Scientist: This site mixes exposed aromatic rings and strand backbone with both acidic and basic side chains. How can a nanobody cover the greasy parts while satisfying the polar ones? The target is the N-terminal domain-containing protein of a bacterial alpha-L-rhamnosidase, possibly just one domain of it.

Target sequence: MGDGPDARPTHRIELTLHRPRYALYWGIRPTLVIGERGQPAQWGVGTWQVAAEENVTVGAYLFNRVWRFGQADVALEPQHAPALAYRAPALPFLRGRIRASAPG

Starting nanobody, numbered sequentially along the chain: QVQLQESGGGLVQPGGSLRLSCAASGSILLILRMGWYRQAPGKQREQVATINFVDRTKYADSVKGRFTISRDNAKNTVYLQMNSLKPEDTAVYYCNALVYTSNYENVESWGQGTQVTVSS

The predicted pose of the binder on its target:
């Protein structure tokens, strides 16, 4: 859904937000960052629309009501729509990781 | 709302150094990107340097190797260290921030600008 005032082409990407099994925190939901815009998200699999004809960044972070952690991003090239996985850290002072899965 | 407070501008001789600071305050969940733009009289505003929430940086070609952007997340503050200054660096420097606010809104904010003058 973006602003869409110029009907710019979009495509869908799959992003899985993985909570670690033994996190030293709980009750935290991730914030998704797409195209330098934040939005709330949930753990698990989701699909999101992103611009298809320009570079776009996809990232995430966590907030424990005191500080931010688990930051990660990845750049997507035009017309590239991989499945992505964000993995939050177990410790609330580490960064996360986000990686594209192999196509297919 | 998000406010940006700039400091550190001034007059310096060619080859000198200055350090600009910009502190963001207000309703902030995450600073998505923060950085510096500049505008000389009669010219378009141009990007100088930016840093995003994962510390990825971008620099204009004209300042690479001379300017360094950094940030202090605890203070929501970005710094621009400007070395080997040249007269063509003379401009008003504006802080800019893209912010995800506590109201879950995405806003862009600009500072008032600080003058940097490089002259003999």
């Amino acid at each position: 859904m973006g602003d869409g005032p110029d009907a710019r082409p979009t495509h869908r990407i799959e992003l899985t937000l993985h909570r670690p099994r033994y996190a030293l925190y709980w009750g935290i939901r991730p914030t998704l960052v797409i195209g330098e815009r934040g939005q709330p998200a949930q753990w698990g699999v989701g699909t999101w629309q992103v611009a298809a004809e320009e570079n776009v960044t996809v990232g995430a972070y966590l907030f424990n009501r005191v500080w931010r952690f688990g930051q990660a991003d990845v750049a997507l090239e035009p017309q590239h729509a991989p499945a992505l996985a964000y993995r939050a850290p177990a410790l609330p002072f580490l960064r996360g990781r986000i990686r594209a899965s192999a196509p297919g | 709302q998000v406010q940006l407070q700039e400091s550190g501008g001034g007059l310096v001789q060619p080859g000198g150094s200055l350090r600009l600071s910009c502190a963001a305050s207000g309703s902030i969940l995450l600073i998505l990107r923060m950085g510096w733009y500049r505008q000389a009289p009669g010219k378009q505003r141009e990007q100088v340097a930016t840093i995003n929430f994962v510390d990825r940086t971008k620099y204009a070609d004209s300042v690479k190797g001379r300017f360094t952007i950094s940030r202090d997340n605890a203070k929501n503050t970005v710094y621009l260290q400007m070395n080997s200054l040249k007269p063509e660096d003379t401009a008003v420097y504006y802080c800019n921030a893209l912010v995800y606010t506590s109201n879950y809104e995405n806003v862009e904010s600009w500072g008032q600008g600080t003058q940097v003058t490089v002259s003999s």

Colleague: The structures and outcomes here all come from prediction, with no binding measured. Initially, CDR1 lies against the target's Tyr61, Phe63 and Val33 and pairs with its Glu36. CDR2 engages the target's Asp73 and Arg95, while CDR3 covers its Arg37, Gly38 and Gln39.

Scientist: What does Leu98Arg/Ser102Phe do in CDR3?

Colleague: The modelled interface improves, and both substitutions are kept. Arg98 still touches the target's Glu36, now with a complementary charge, though near the like-charged Arg37. Ser102 had no steady contact, whereas Phe102 reaches the target's Phe63. Either change could be responsible.

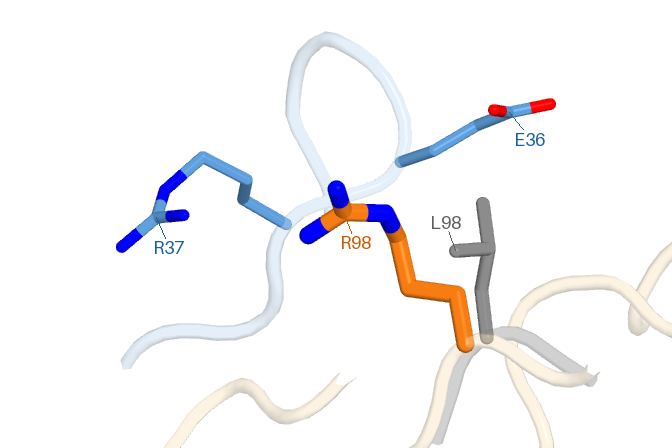
Leu98Arg beside Glu36 and Arg37, with the old side chain gray, the new one orange and target residues blue. These views use one predicted model apiece and draw its polar contacts as dashes; the discussion ignores those that don't recur across predictions.

Scientist: And Leu29Glu, in CDR1?

Colleague: Predicted affinity rises, so Glu29 joins the best design so far. It keeps leucine's contact with the target's Phe63 and backbone hydrogen bond to Arg68, and it also touches and hydrogen-bonds to Tyr61. That added engagement may be what helps.

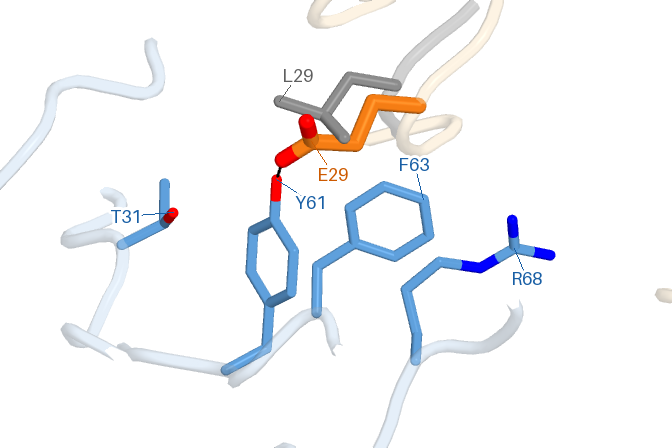
Leu29Glu with the target's Tyr61, Phe63 and Arg68.

Scientist: What about Leu32Asn/Tyr100Phe?

Colleague: The modelled interface deteriorates. In CDR1, Asn32 gives up leucine's contact with the target's Arg37 and hydrogen-bonds to the Glu36 backbone. In CDR3, Phe100 retains tyrosine's partners and adds the target's Pro40, while the binder's Arg98 leaves Glu36. Poorer hydrophobic cover at 32 is plausible, but the substitutions aren't separated.

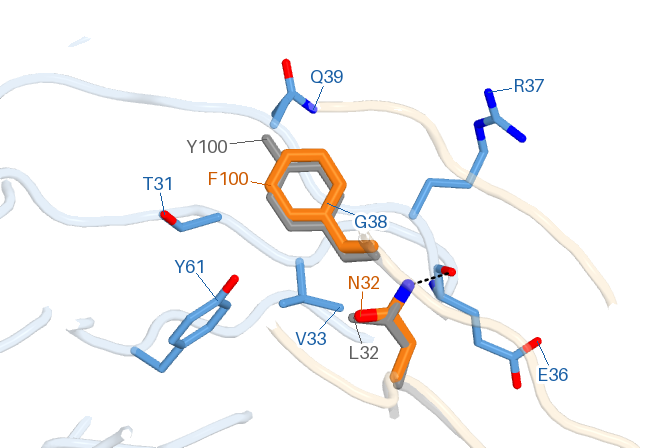
Leu32Asn/Tyr100Phe near the target's Val33, Glu36, Arg37 and Gln39.

Scientist: How does Leu32Thr/Asn106Gly fare?

Colleague: Predicted affinity falls sharply, and no reliable pose emerges. Leu32 lay against the target's Val33 and Arg37, while Asn106, in CDR3, touched Arg37 and hydrogen-bonded to the Gly38 backbone. Shrinking both may leave that strand poorly held.

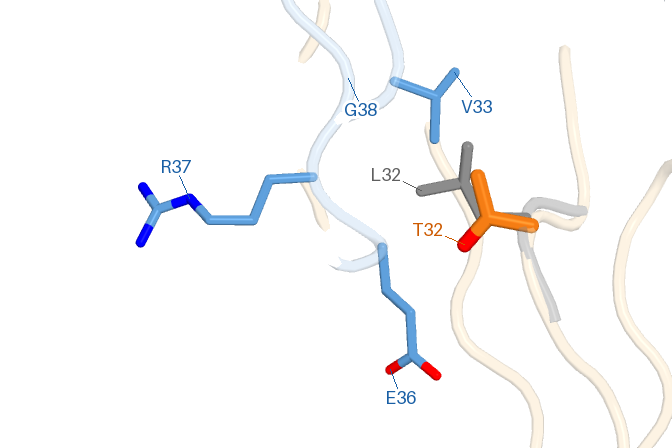
Leu32Thr with the target's Val33, Arg37 and Gly38.

Scientist: Suppose the charge at 29 is reversed, with Glu29Arg?

Colleague: Predicted affinity falls. The backbone bond to the target's Arg68 survives, but the contacts with Tyr61 and Phe63 go, and the binder's Phe102 loses Phe63 too. The long, cationic side chain seems to fit this aromatic patch poorly.

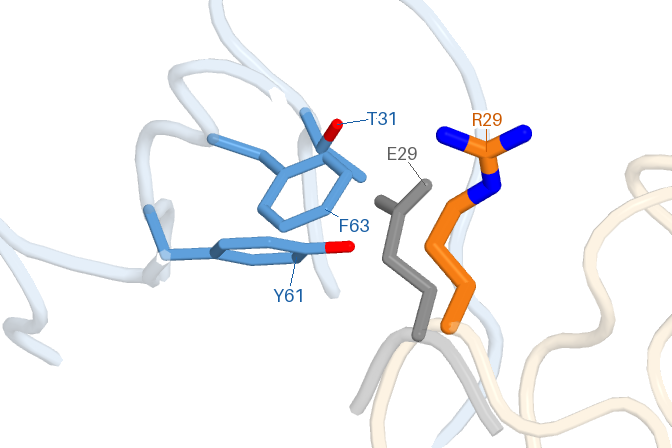
Glu29Arg beside the target's Tyr61 and Phe63.

Scientist: What happens with Tyr100Ile?

Colleague: The modelled interface deteriorates. Tyrosine spanned the target's Thr31, Gly38 and Gln39. Isoleucine keeps Gly38 and finds Tyr61 but loses the others, and the binder's Phe53 leaves Gly59. A flat ring probably covers this surface better than a short, branched chain.

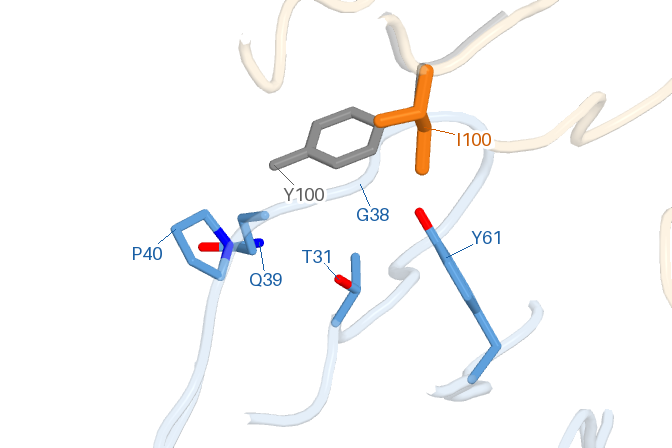
Tyr100Ile among the target's Thr31, Gly38, Gln39 and Tyr61.

Scientist: And Arg33Asn/Tyr100Ser?

Colleague: There is a large fall in predicted affinity. In CDR1, Asn33 still touches the target's Glu36 but cannot form arginine's salt bridge. Ser100 trades the ring's contacts for a hydrogen bond to the target's Tyr61. Both losses could contribute.

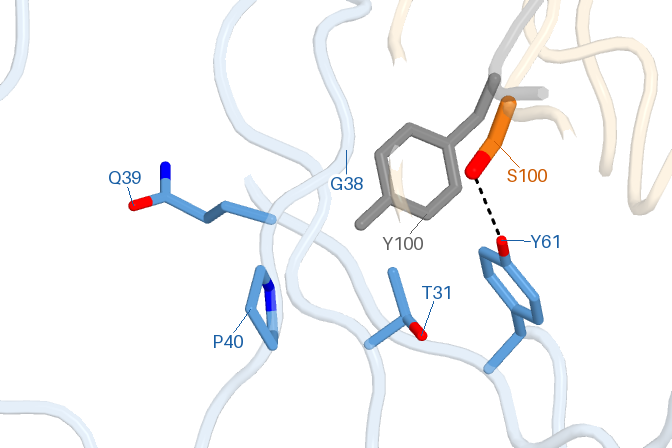
Tyr100Ser with the target's Thr31, Gly38, Gln39 and Tyr61.

Scientist: How about Glu29Asp/Phe102Tyr?

Colleague: The modelled interface deteriorates. Asp29 keeps glutamate's contacts with the target's Tyr61, Phe63 and Arg68, and Tyr102 still meets Phe63. The binder's Phe53 loses touch with Asp73, but the contacts offer no clear explanation.

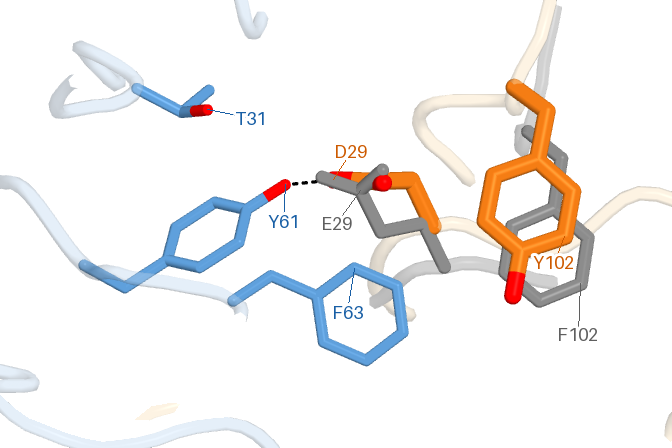
Glu29Asp/Phe102Tyr near the target's Tyr61 and Phe63.

Scientist: What does Asn106Arg do alone?

Colleague: Predicted affinity falls steeply, leaving no trustworthy pose. Asparagine fitted against the target's Arg37 and bonded to the Gly38 backbone. Arginine may lose that compact fit, and it would bring a positive charge next to Arg37.

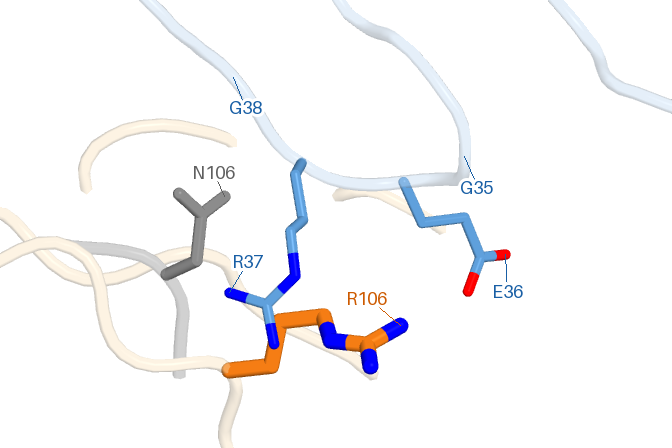
Asn106Arg beside the target's Glu36, Arg37 and Gly38.

Scientist: And Arg33Val/Phe53Lys?

Colleague: The modelled interface deteriorates badly, and the binder's placement becomes uncertain. Valine cannot form the salt bridge to the target's Glu36. In CDR2, lysine puts a charge where a ring lay against the target's Val33, Gly59, Gln71 and Asp73. Either could be costly.

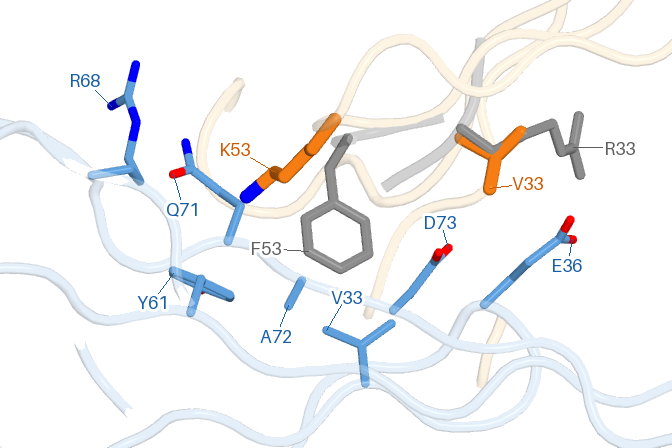
Arg33Val/Phe53Lys laid onto the earlier design's pose, near the target's Val33, Glu36, Gln71 and Asp73.

Scientist: What comes of Glu29Gln?

Colleague: Predicted affinity is about unchanged, so Glu29 stays. Glutamine has less contact with the target's Tyr61 but still hydrogen-bonds to it, and it keeps Phe63 and the backbone bond to Arg68. The negative charge therefore seems dispensable.

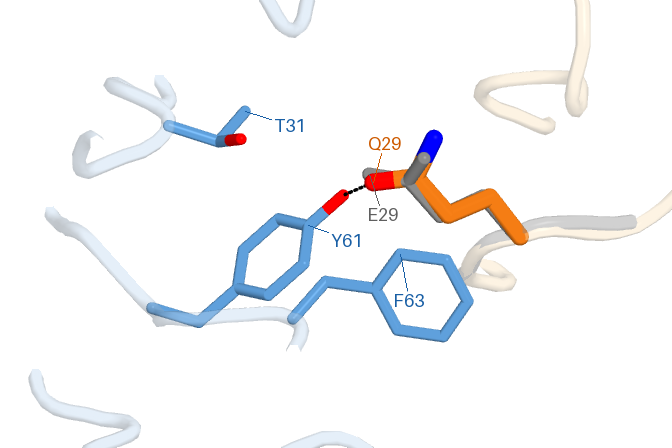
Glu29Gln with the target's Tyr61 and Phe63.

Scientist: How does Asn52Thr/Asn106Tyr turn out?

Colleague: Predicted affinity falls a long way, with no dependable pose. Asn52, in CDR2, hydrogen-bonded to the target's Asp73, and Asn106 to the Gly38 backbone. Threonine may be too short and tyrosine too bulky to replace those bonds.

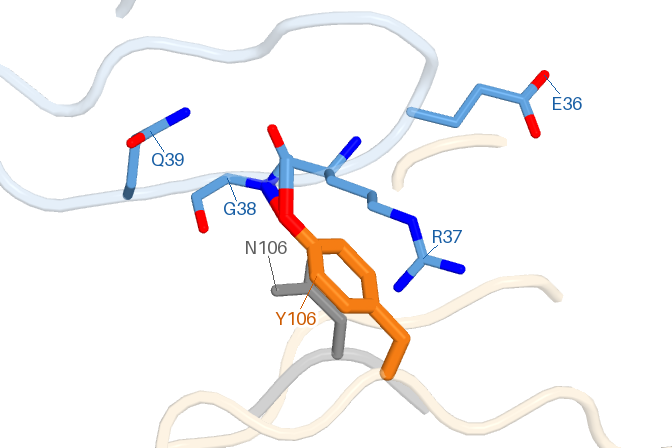
Asn106Tyr near the target's Arg37, Gly38 and Gln39.

Scientist: What about Val54Ala/Arg98Leu?

Colleague: The modelled interface holds roughly steady, and neither substitution is adopted. In CDR2, Ala54 loses the target's Gln71 but retains Ala72, Asp73 and the backbone bond to Arg95. Leu98 touches Glu36 without the salt bridge arginine makes in the best design so far. Both positions look tolerant, unless their effects cancel.

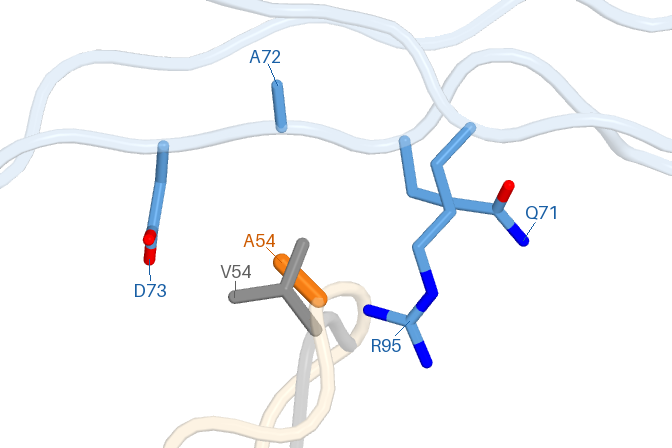
Val54Ala with the target's Gln71, Ala72, Asp73 and Arg95.

Scientist: And Tyr100Trp/Asn106Ser?

Colleague: The modelled interface deteriorates severely, and no pose is convincing. Tryptophan may crowd the target's Gly38 and Gln39, or serine may fall short of asparagine's backbone bond. Every replacement of Asn106 so far has lost the pose, so tryptophan need not be at fault.

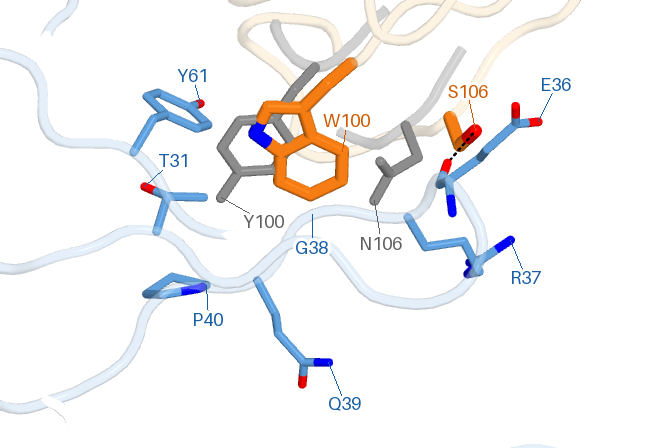
Tyr100Trp/Asn106Ser near the target's Arg37, Gly38 and Gln39.

Scientist: What does Leu30Ser/Leu32Phe do in CDR1?

Colleague: Predicted affinity hardly moves, and the best design so far stands. Leu30 rested against the target's Tyr61 and Arg68, whereas serine only grazes Tyr61. Phe32 keeps Val33 and Arg37 and extends to Glu36, Gly38 and Tyr61. The backbone bond to Arg68 passes from the binder's Glu29 to its Ile28. Gains and losses may balance.

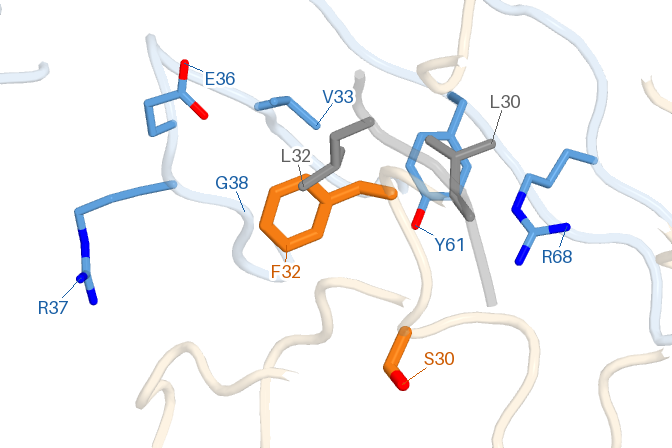
Leu30Ser/Leu32Phe with the target's Val33, Arg37, Tyr61 and Arg68.

Scientist: And Glu29Pro/Phe102Leu?

Colleague: The modelled interface improves, and both are kept. Pro29 gives up the target's Tyr61 but retains Phe63 and the backbone bond to Arg68, while Leu102 still meets Phe63. CDR1 rearranges: Leu30 moves from Tyr61 and Arg68 to Phe63, Ile31 adds a backbone bond to Arg68, and Leu32 reaches Tyr61. Proline may favor this loop shape, but its effect isn't isolated.

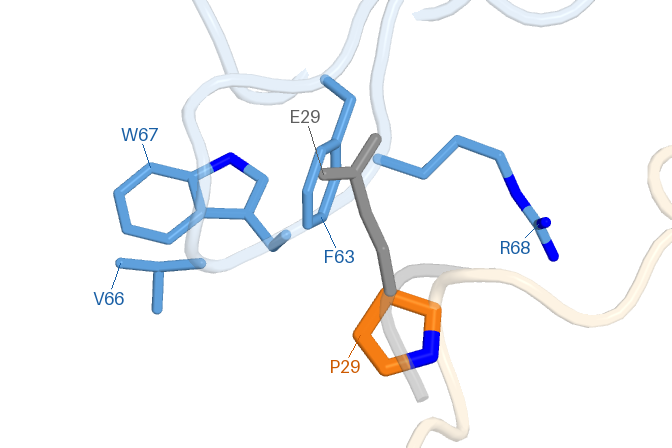
Glu29Pro, with the old binder laid onto the new pose, near the target's Phe63, Trp67 and Arg68.

Scientist: Which design comes out best overall?

Colleague: That one, carrying Leu29Pro/Leu98Arg/Ser102Leu relative to the start. Its predicted affinity is far higher, and its interface is modelled with confidence.

Final sequence: QVQLQESGGGLVQPGGSLRLSCAASGSIPLILRMGWYRQAPGKQREQVATINFVDRTKYADSVKGRFTISRDNAKNTVYLQMNSLKPEDTAVYYCNARVYTLNYENVESWGQGTQVTVSS

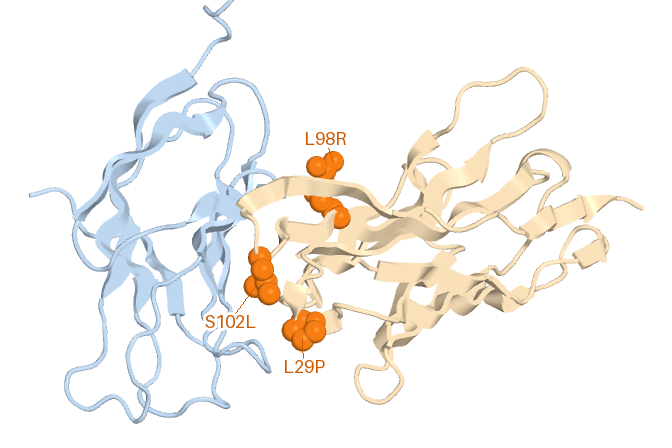
The final complex, with the target pale blue, the binder pale orange and side chains that differ from the start as orange spheres.

Scientist: So what does this target want from a binder?

Colleague: The predictions favor nonpolar cover for the target's Phe63, supplied by the binder's Pro29, Leu30 and Leu102, alongside backbone hydrogen bonds from CDR1 to Arg68. They also favor a sizeable hydrophobic residue at binder position 32, tyrosine at 100 over the target's Gly38 and Gln39, and Asn106 bonding to that strand's backbone.

The binder's Arg33 pairs with Glu36, its Phe53 lies across Val33 and Gly59, and its Asn52 bonds to Asp73. These look worth keeping, though each was only changed alongside another residue. The binder's Asp55 and Arg56 form salt bridges to Arg95 and Asp73 but were never varied, while positions 54 and 98 appear more forgiving.

The predictions argue against arginine at 29, smaller non-aromatic residues at 100, probably small polar ones at 32, and above all replacing Asn106.